# A minibinder against peptide methionine sulfoxide reductase

The target is a protein annotated as peptide methionine sulfoxide reductase, and the chain used here may be just one domain of it. The binding site spreads over several strands and their adjoining loops, where aromatic side chains lie among charged ones.

Target sequence: MPGTMTAGGKTLPSIQATFEDALAKLPDGDIDGHFGNRPWGVTVKRSEDGKRIWLYGEELSGTDIVSFNLYRLAGPGPILKPCEMSSAKVIEFVLGFVPSTAKAASRP

Starting binder, 82 residues: SRREESSRLLRILRDLLDKAYSKAEARRIASEIRAIIKKNGLRAKAEVIEDGEKAYVNLEVMGAVAYIEDYAEVIEVLRRNQ

Predicted structure:
């Protein structure tokens, strides 16, 4: 449905919609992966009603971090709350983070 | 390790903060948490995020290091209000 909307020139998803789709694909719990070809460890937790999503990530070979809450509210819509960083940094991280496959989740 | 410790704190806080409160409850809880943050010099911010008649308490943990021990009083406030 969203991809067939208006001839008014807004056929492309917004950056925020693309971000939310990417975030929705991340499983809850601890996720190993890569961002910028460097290893990162990420934790994702979602509330029972799905309205609150918390992500915390840290660069395993360095000192960089990513942290935010996303509140998916019906009235005001989505509210992104980064932790001491720009919304752009958070969005770029989620869009570019590549989780490890099931191998990380099934370690011996 | 730092990842295991960070994950444990994050899980505790997130689980305790999942609850939707009345707006009045959320404001009272956020006020108590802000007082603890100020008293103990924690690098954190507490906010109230309203959704109709309900509200959430949002806690932003800032800075490079956040240990469970430093958040014990915050955790206690949240646990008392479950």
């Amino acid at each position: 449905m969203p991809g067939t909307m208006t001839a008014g020139g807004k056929t492309l998803p917004s950056i925020q919609a693309t971000f939310e789709d990417a975030l929705a694909k991340l499983p809850d719990g601890d996720i190993d992966g890569h961002f910028g070809n460097r290893p990162w460890g990420v934790t994702v937790k979602r509330s029972e009603d799905g309205k609150r999503i918390w992500l915390y990530g840290e660069e395993l070979s360095g000192t960089d971090i990513v942290s935010f809450n996303l509140y998916r509210l019906a009235g005001p819509g989505p509210i992104l709350k980064p932790c001491e960083m720009s919304s752009a940094k958070v969005i770029e991280f989620v869009l570019g983070f590549v989780p490890s496959t099931a191998k990380a989740a099934s370690r011996p | 390790s730092r990842r295991e410790e960070s994950s444990r704190l994050l899980r505790i806080l997130r689980d305790l903060l999942d609850k939707a409160y009345s707006k009045a409850e959320a404001r009272r809880i956020a006020s108590e948490i802000r007082a603890i943050i100020k008293k103990n010099g924690l690098r954190a911010k507490a906010e109230v995020i309203e959704d109709g008649e309900k509200a959430y308490v949002n806690l932003e943990v800032m800075g490079a290091v956040a240990y469970i021990e430093d958040y014990a009083e915050v955790i206690e406030v949240l646990r008392r209000n479950q």

Every structure and binding outcome described here comes from computation rather than experiment.

In the starting design, the binder's first helix rests L10 on target W54 and Y56, pairs R11 with target D30, and lays R14 against target K45 and W54. Its first two strands meet target N69, Y71, L73 and K81, and the following loop reaches target C83 and E84. Each step makes one mutation in the best design so far, called the reference.

## Step 1: L13V

The takeaway for L13V is that predicted binding holds steady. Binder L13, in the first helix, has no consistent contact with the target, so shortening it may cost little. The variant has no reliably modelled pose, however, which leaves that reading tentative. The starting design remains the reference.

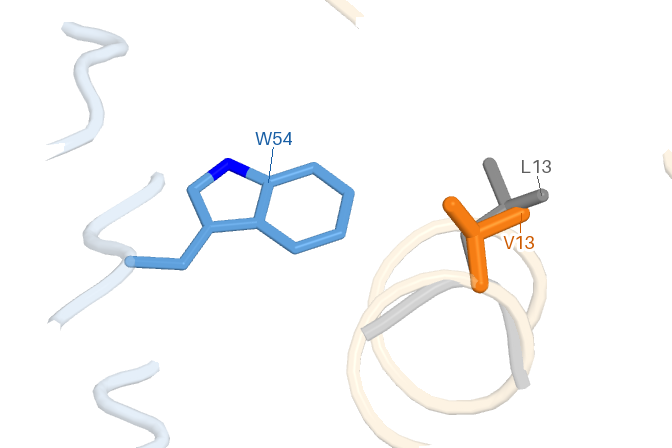
L13V laid onto the earlier pose near target W54, with the old side chain in gray, the new one in orange and target residues in blue. Only one of the repeated predictions is pictured each time, with dashes for its possible hydrogen bonds; the text follows the consensus of the predictions, so the two can differ.

## Step 2: E60W

For the binder carrying E60W, predicted association with the target is disfavored relative to the reference. Binder E60, on the second strand, only grazes target K81, P82 and C83. Tryptophan's large indole may be hard to accommodate there, but the variant's placement is too uncertain to show a clash. Glutamate stays.

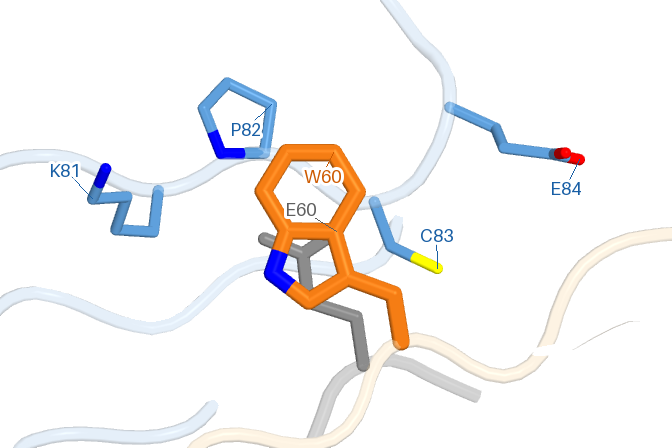
E60W beside target K81, P82, C83 and E84.

## Step 3: N58V

With N58V, the direction of predicted binding is downward. Binder N58, on the second strand, hydrogen bonds to target N69 and Y71 and lies against the Y71 ring. Valine's side chain can neither donate nor accept a hydrogen bond, a likely reason for the decline, although no dependable pose emerges. The mutation is dropped.

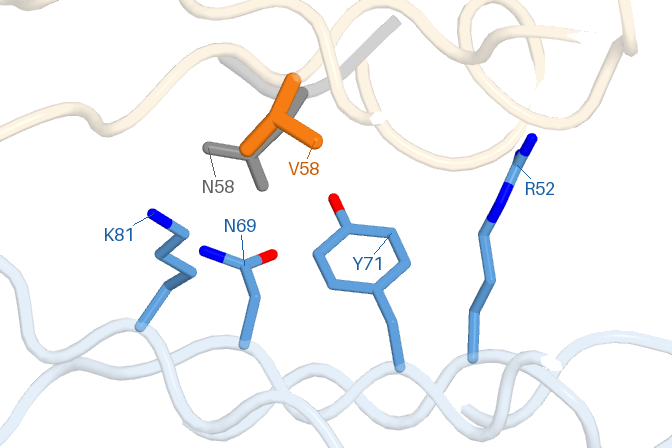
N58V among target R52, N69, Y71 and K81.

## Step 4: E60R

E60R yields a binder predicted to be equivalent to the reference. The arginine brushes target P82 and C83, much as the glutamate does, while binder Y56 gains contact with target R52. Tolerance of a charge reversal suggests that charge matters little at this strand position. The reference is unchanged.

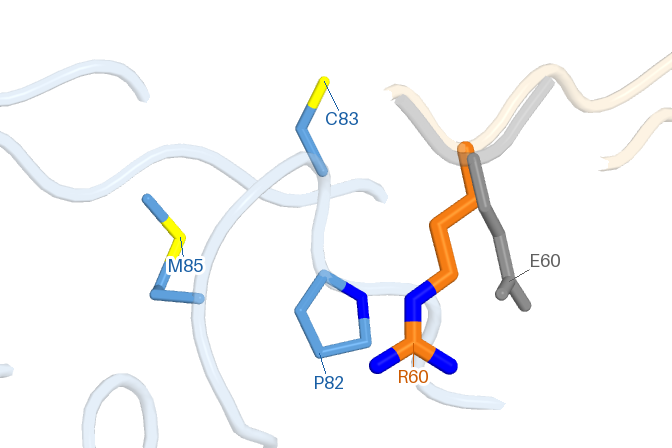
E60R near target P82, C83 and M85, with the old binder laid onto the new pose.

## Step 5: N58K

The N58K variant is expected to bind more weakly than the reference. It cannot be placed on the target with confidence. Lysine is polar, but it is longer than asparagine and cannot accept a hydrogen bond, so it probably fails to reproduce the amide's fit with target N69 and Y71. Asparagine stays.

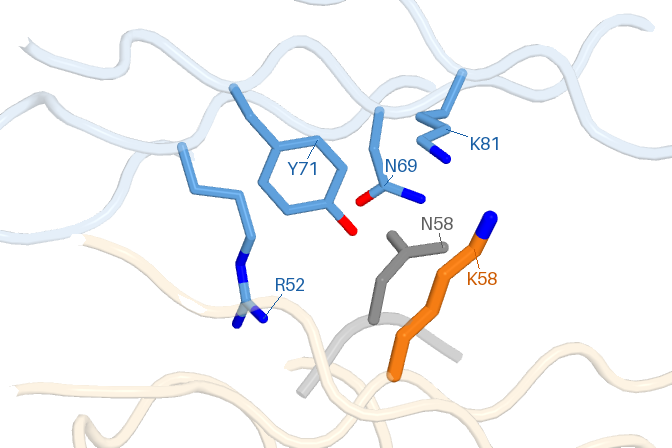
N58K with target R52, N69, Y71 and K81.

## Step 6: V61L

For V61L, the takeaway is essentially unchanged predicted binding. This residue of the binder's second strand makes only glancing contact with target C83, whether it is valine or leucine. The added carbon finds no new partner, and the mutation is not kept.

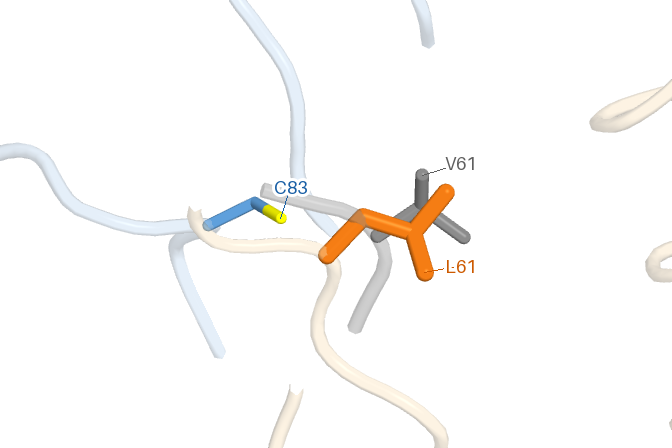
V61L next to target C83.

## Step 7: N58I

With N58I in the binder, modelled association is less favorable than for the reference. Isoleucine offers more nonpolar surface than valine but likewise lacks the amide that bonds to target N69 and Y71. The pose is again unresolved, and hydrophobic bulk appears to be a poor substitute. N58 is retained.

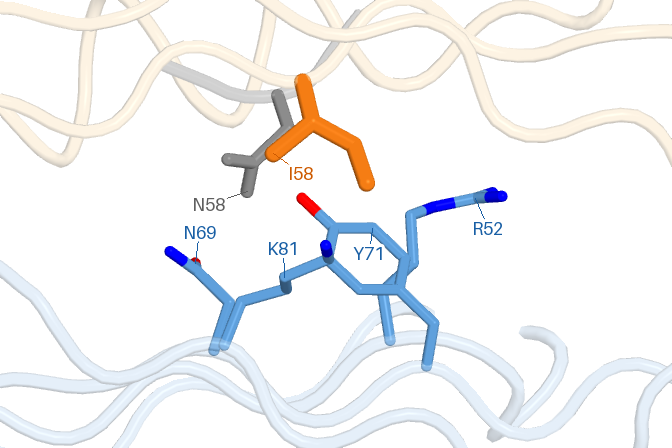
N58I near target R52, N69, Y71 and K81.

## Step 8: E60F

E60F moves predicted binding in neither direction. The phenyl ring settles against target K81, P82 and C83, which the binder's glutamate hardly reaches, yet the closer contact brings no gain. Because this ring is tolerated, the decline with tryptophan may reflect its particular size or shape. E60 remains.

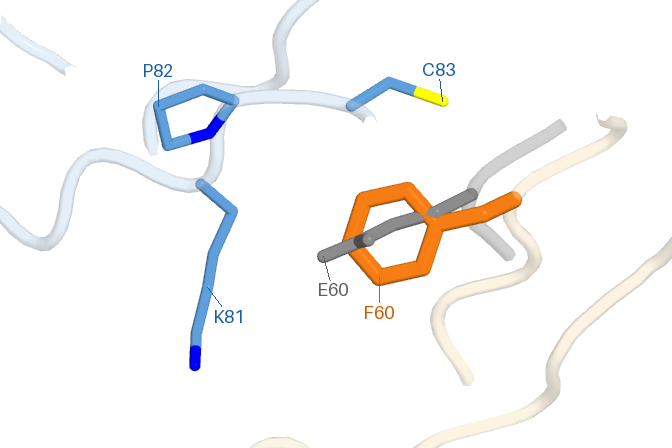
E60F alongside target K81, P82 and C83.

## Step 9: L10F

Applied to this binder, L10F yields computed binding equivalent to that of the reference. Both side chains reach from the first helix to target W54 and Y56, an aromatic patch that seems to accept either. Binder D18 gains a salt bridge with target K45, and binder E60 a hydrogen bond to the backbone of target E84, without net benefit. Leucine is kept.

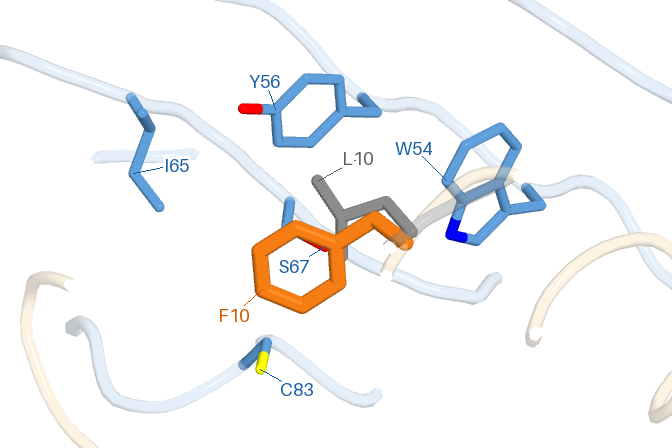
L10F with target W54, Y56, I65, S67 and C83, the old binder laid onto the new pose.

## Step 10: D51L

The D51L variant is predicted to show weaker binding than the reference. Binder D51, on the first strand, forms a salt bridge with target K51 and leans on target L73. Leucine could in principle suit the nonpolar neighbor, but it gives up the charge pair. That loss is a plausible cause, though there is no trustworthy pose to confirm it. Aspartate stays.

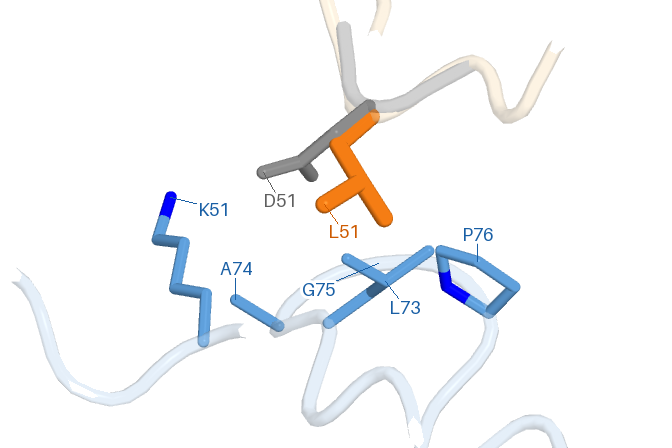
D51L laid onto the earlier pose near target K51, L73, A74, G75 and P76.

## Step 11: R14A

The takeaway for R14A is that predicted binding improves greatly. Binder R14, in the first helix, lies against target W54 and hydrogen bonds to the backbone of target R46, but it also holds a positive charge close to target K45. Alanine removes that charge and keeps the contact with W54, while its backbone hydrogen bonds to target R52.

Next door, binder D15 gains a salt bridge with target K45. Binder S7 now touches target Y56, and binder N58 touches target K81. In exchange, binder L10 leaves target W54, and binder L17 loses its backbone bond to target R52. The likeliest explanation is that repulsion at target K45 gives way to attraction, perhaps helped by reduced bulk. R14A is carried forward in the new reference.

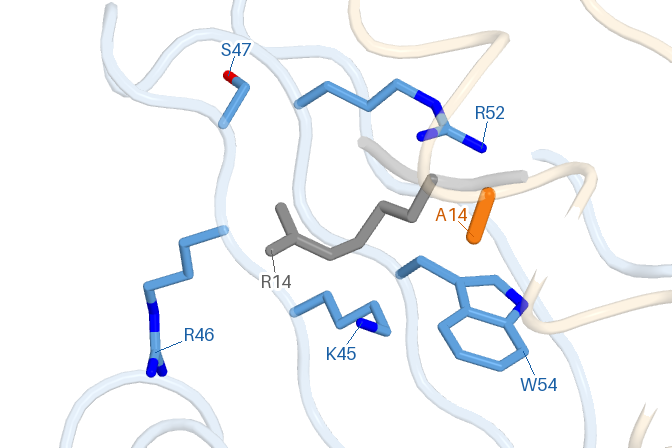
R14A among target K45, R46, S47, R52 and W54.

## Step 12: D51V

For the binder carrying D51V, predicted association is strongly disfavored relative to the new reference. In that reference, binder D51 contacts target K51 and L73, forms a salt bridge with the lysine, and hydrogen bonds to the backbone of target A74. Valine generally suits strands, but its side chain supplies neither polar interaction, which may explain the loss. No reliable pose is found, and the mutation is discarded.

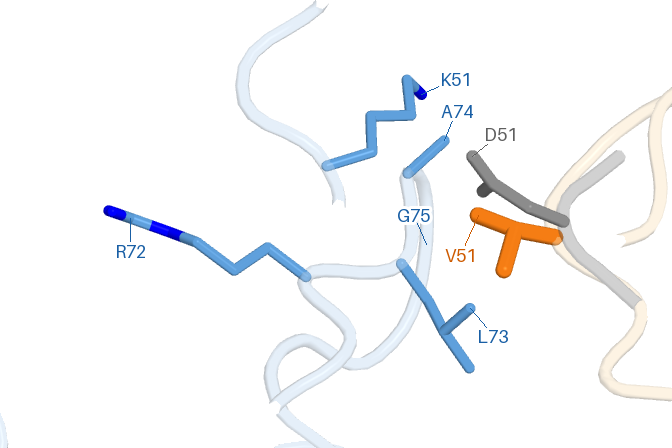
D51V laid onto the earlier pose beside target K51, R72, L73, A74 and G75.

## Step 13: D51P

With D51P, predicted binding heads sharply downward. Proline also removes the carboxylate that pairs with target K51, and its ring may distort the binder's strand. The variant's geometry is uncertain, but the declines with leucine, valine and proline together point to the missing acidic group. D51 is retained.

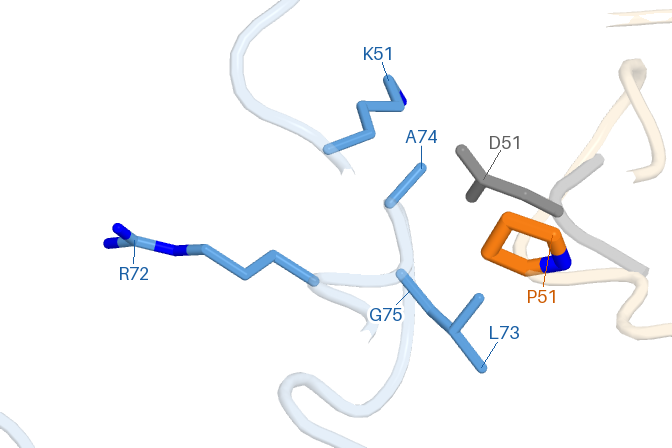
D51P laid onto the earlier pose with target K51, R72, L73, A74 and G75.

## Step 14: N58A

N58A yields a far looser binder in the prediction. Alanine still touches target Y71, but the hydrogen bonds to target N69 and Y71 disappear, as does the contact with target K81.

The pose also shifts. Binder S7 leaves target Y56 and binder R11 leaves target T43, while binder R3 meets target G41 and binder D18 approaches the like charge of target D49. Since small, branched and charged replacements all do worse, the amide probably helps hold the binder in register. The reference keeps it.

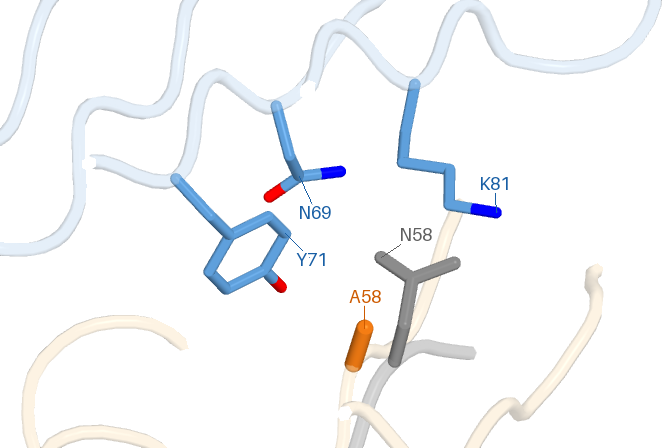
N58A facing target N69, Y71 and K81.

## Step 15: V57F

The V57F variant is expected to bind on par with the reference. Binder V57, on the second strand, scarcely meets target Y71, and F57 hydrogen bonds to it through the backbone. Binder D51 also gains a bond to the backbone of target G75. The new ring itself finds no target surface to cover, which may be why little changes. Valine stays.

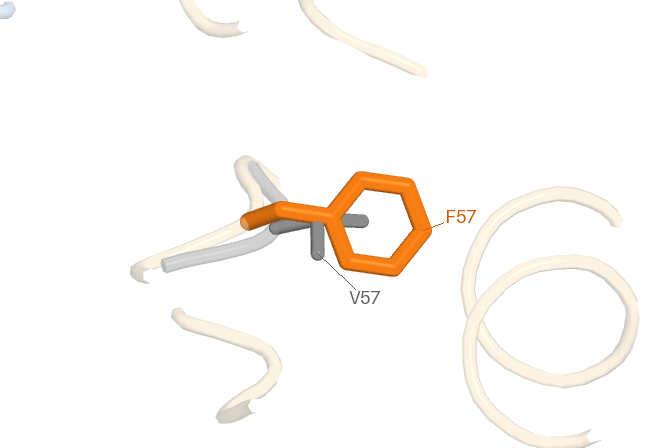
V57F, with no target residue close enough to be drawn.

## Step 16: G63Y

For G63Y, the takeaway is improved predicted binding. Binder G63, in the loop after the second strand, makes a backbone hydrogen bond to target E84. Tyrosine instead rests on target I65, and the salt bridge between binder R43 and target E84 is lost. Covering nonpolar surface with a ring appears to outweigh those polar losses. G63Y joins R14A in the reference.

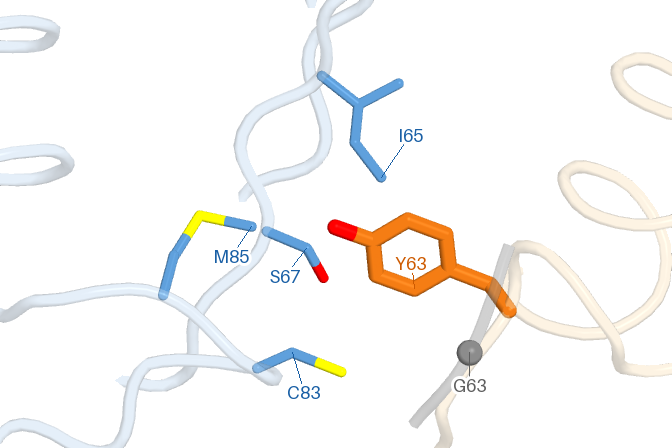
G63Y near target I65, S67, C83 and M85, with the old binder laid onto the new pose.

## Step 17: R3H

For the binder with R3H, computed association is disfavored relative to the reference. Binder R3, near the start of the first helix, forms a salt bridge with target E58 and hydrogen bonds to the backbone of target E59 and G62. The shorter, mostly neutral histidine merely lies against target E58 and L60. New packing of binder L10 on target W54 and binder E47 on target K81 apparently cannot offset the lost charge and reach. Arginine is kept.

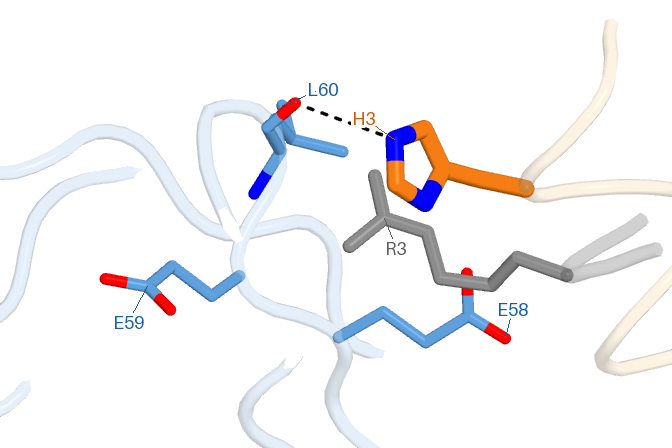
R3H beside target E58, E59 and L60, with the old binder laid onto the new pose.

## Step 18: R11K

With R11K, the direction of predicted binding is steeply upward. Lysine preserves this helix position's salt bridge with target D30 and its contact with target T43, but gives up arginine's hydrogen bond to T43 and its contact with target W54.

The pose shifts, and binder S7 leaves target Y56. Binder R3 releases the backbone of target E59 and G62, gaining a hydrogen bond to the backbone of target I31, a salt bridge with target D32 and contact with target G41. The lysine's own contacts do not explain the gain, which may come from this reseating of the helix. R11K is carried forward.

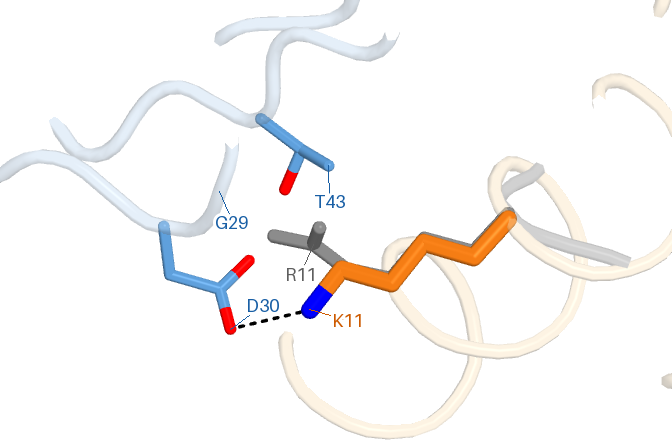
R11K near target G29, D30 and T43, with the old binder laid onto the new pose.

## The final design: R11K/R14A/G63Y

The best design of the series carries R11K/R14A/G63Y. It is predicted to bind far better than the start, and its interface is modelled with confidence.

Final sequence: SRREESSRLLKILADLLDKAYSKAEARRIASEIRAIIKKNGLRAKAEVIEDGEKAYVNLEVMYAVAYIEDYAEVIEVLRRNQ

Some contacts differ from those at earlier steps. Binder Y63 now rests on target Y56, while binder M62 and A64 cover target I65. Binder R43 again pairs with target E84, and binder D51 retains only its packing against target L73.

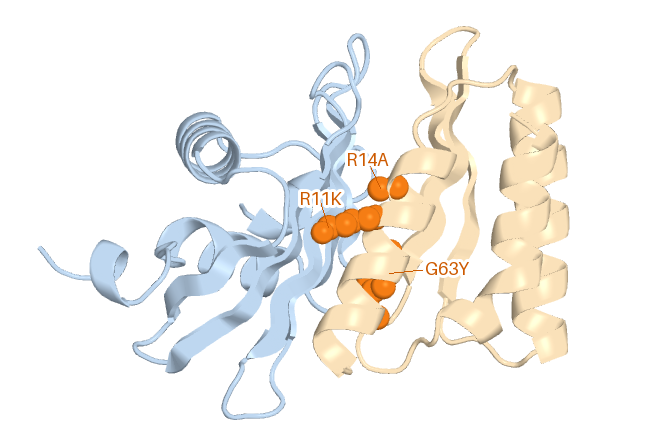
The final complex, with the target in pale blue, the binder in pale orange and the side chains changed by R11K/R14A/G63Y as orange spheres.

## What this target wants from a binder

Along the binder's first helix, the predictions favor a nonpolar center flanked by complementary charges. Leucine at position 10 covers target W54 and Y56, and phenylalanine does about as well. Position 14 favors a small, neutral alanine over an arginine beside target K45, leaving that lysine to pair with binder D15. Lysine is preferred to arginine at position 11, opposite target D30, and arginine to histidine at position 3, within reach of the target's acidic groups.

On the binder's strands, the predictions favor asparagine at position 58, bonded to target N69 and Y71, and aspartate at position 51, although its salt bridge is absent from the final pose. In the loop, they favor tyrosine over glycine at position 63, near target I65 and Y56.

The changes to avoid, by these predictions, are removing the amide at binder position 58, placing nonpolar residues at 51 and putting tryptophan at 60. The other mutations tried at 60, and those at 13, 57 and 61, all replace side chains with little target contact and leave predicted binding about where it is.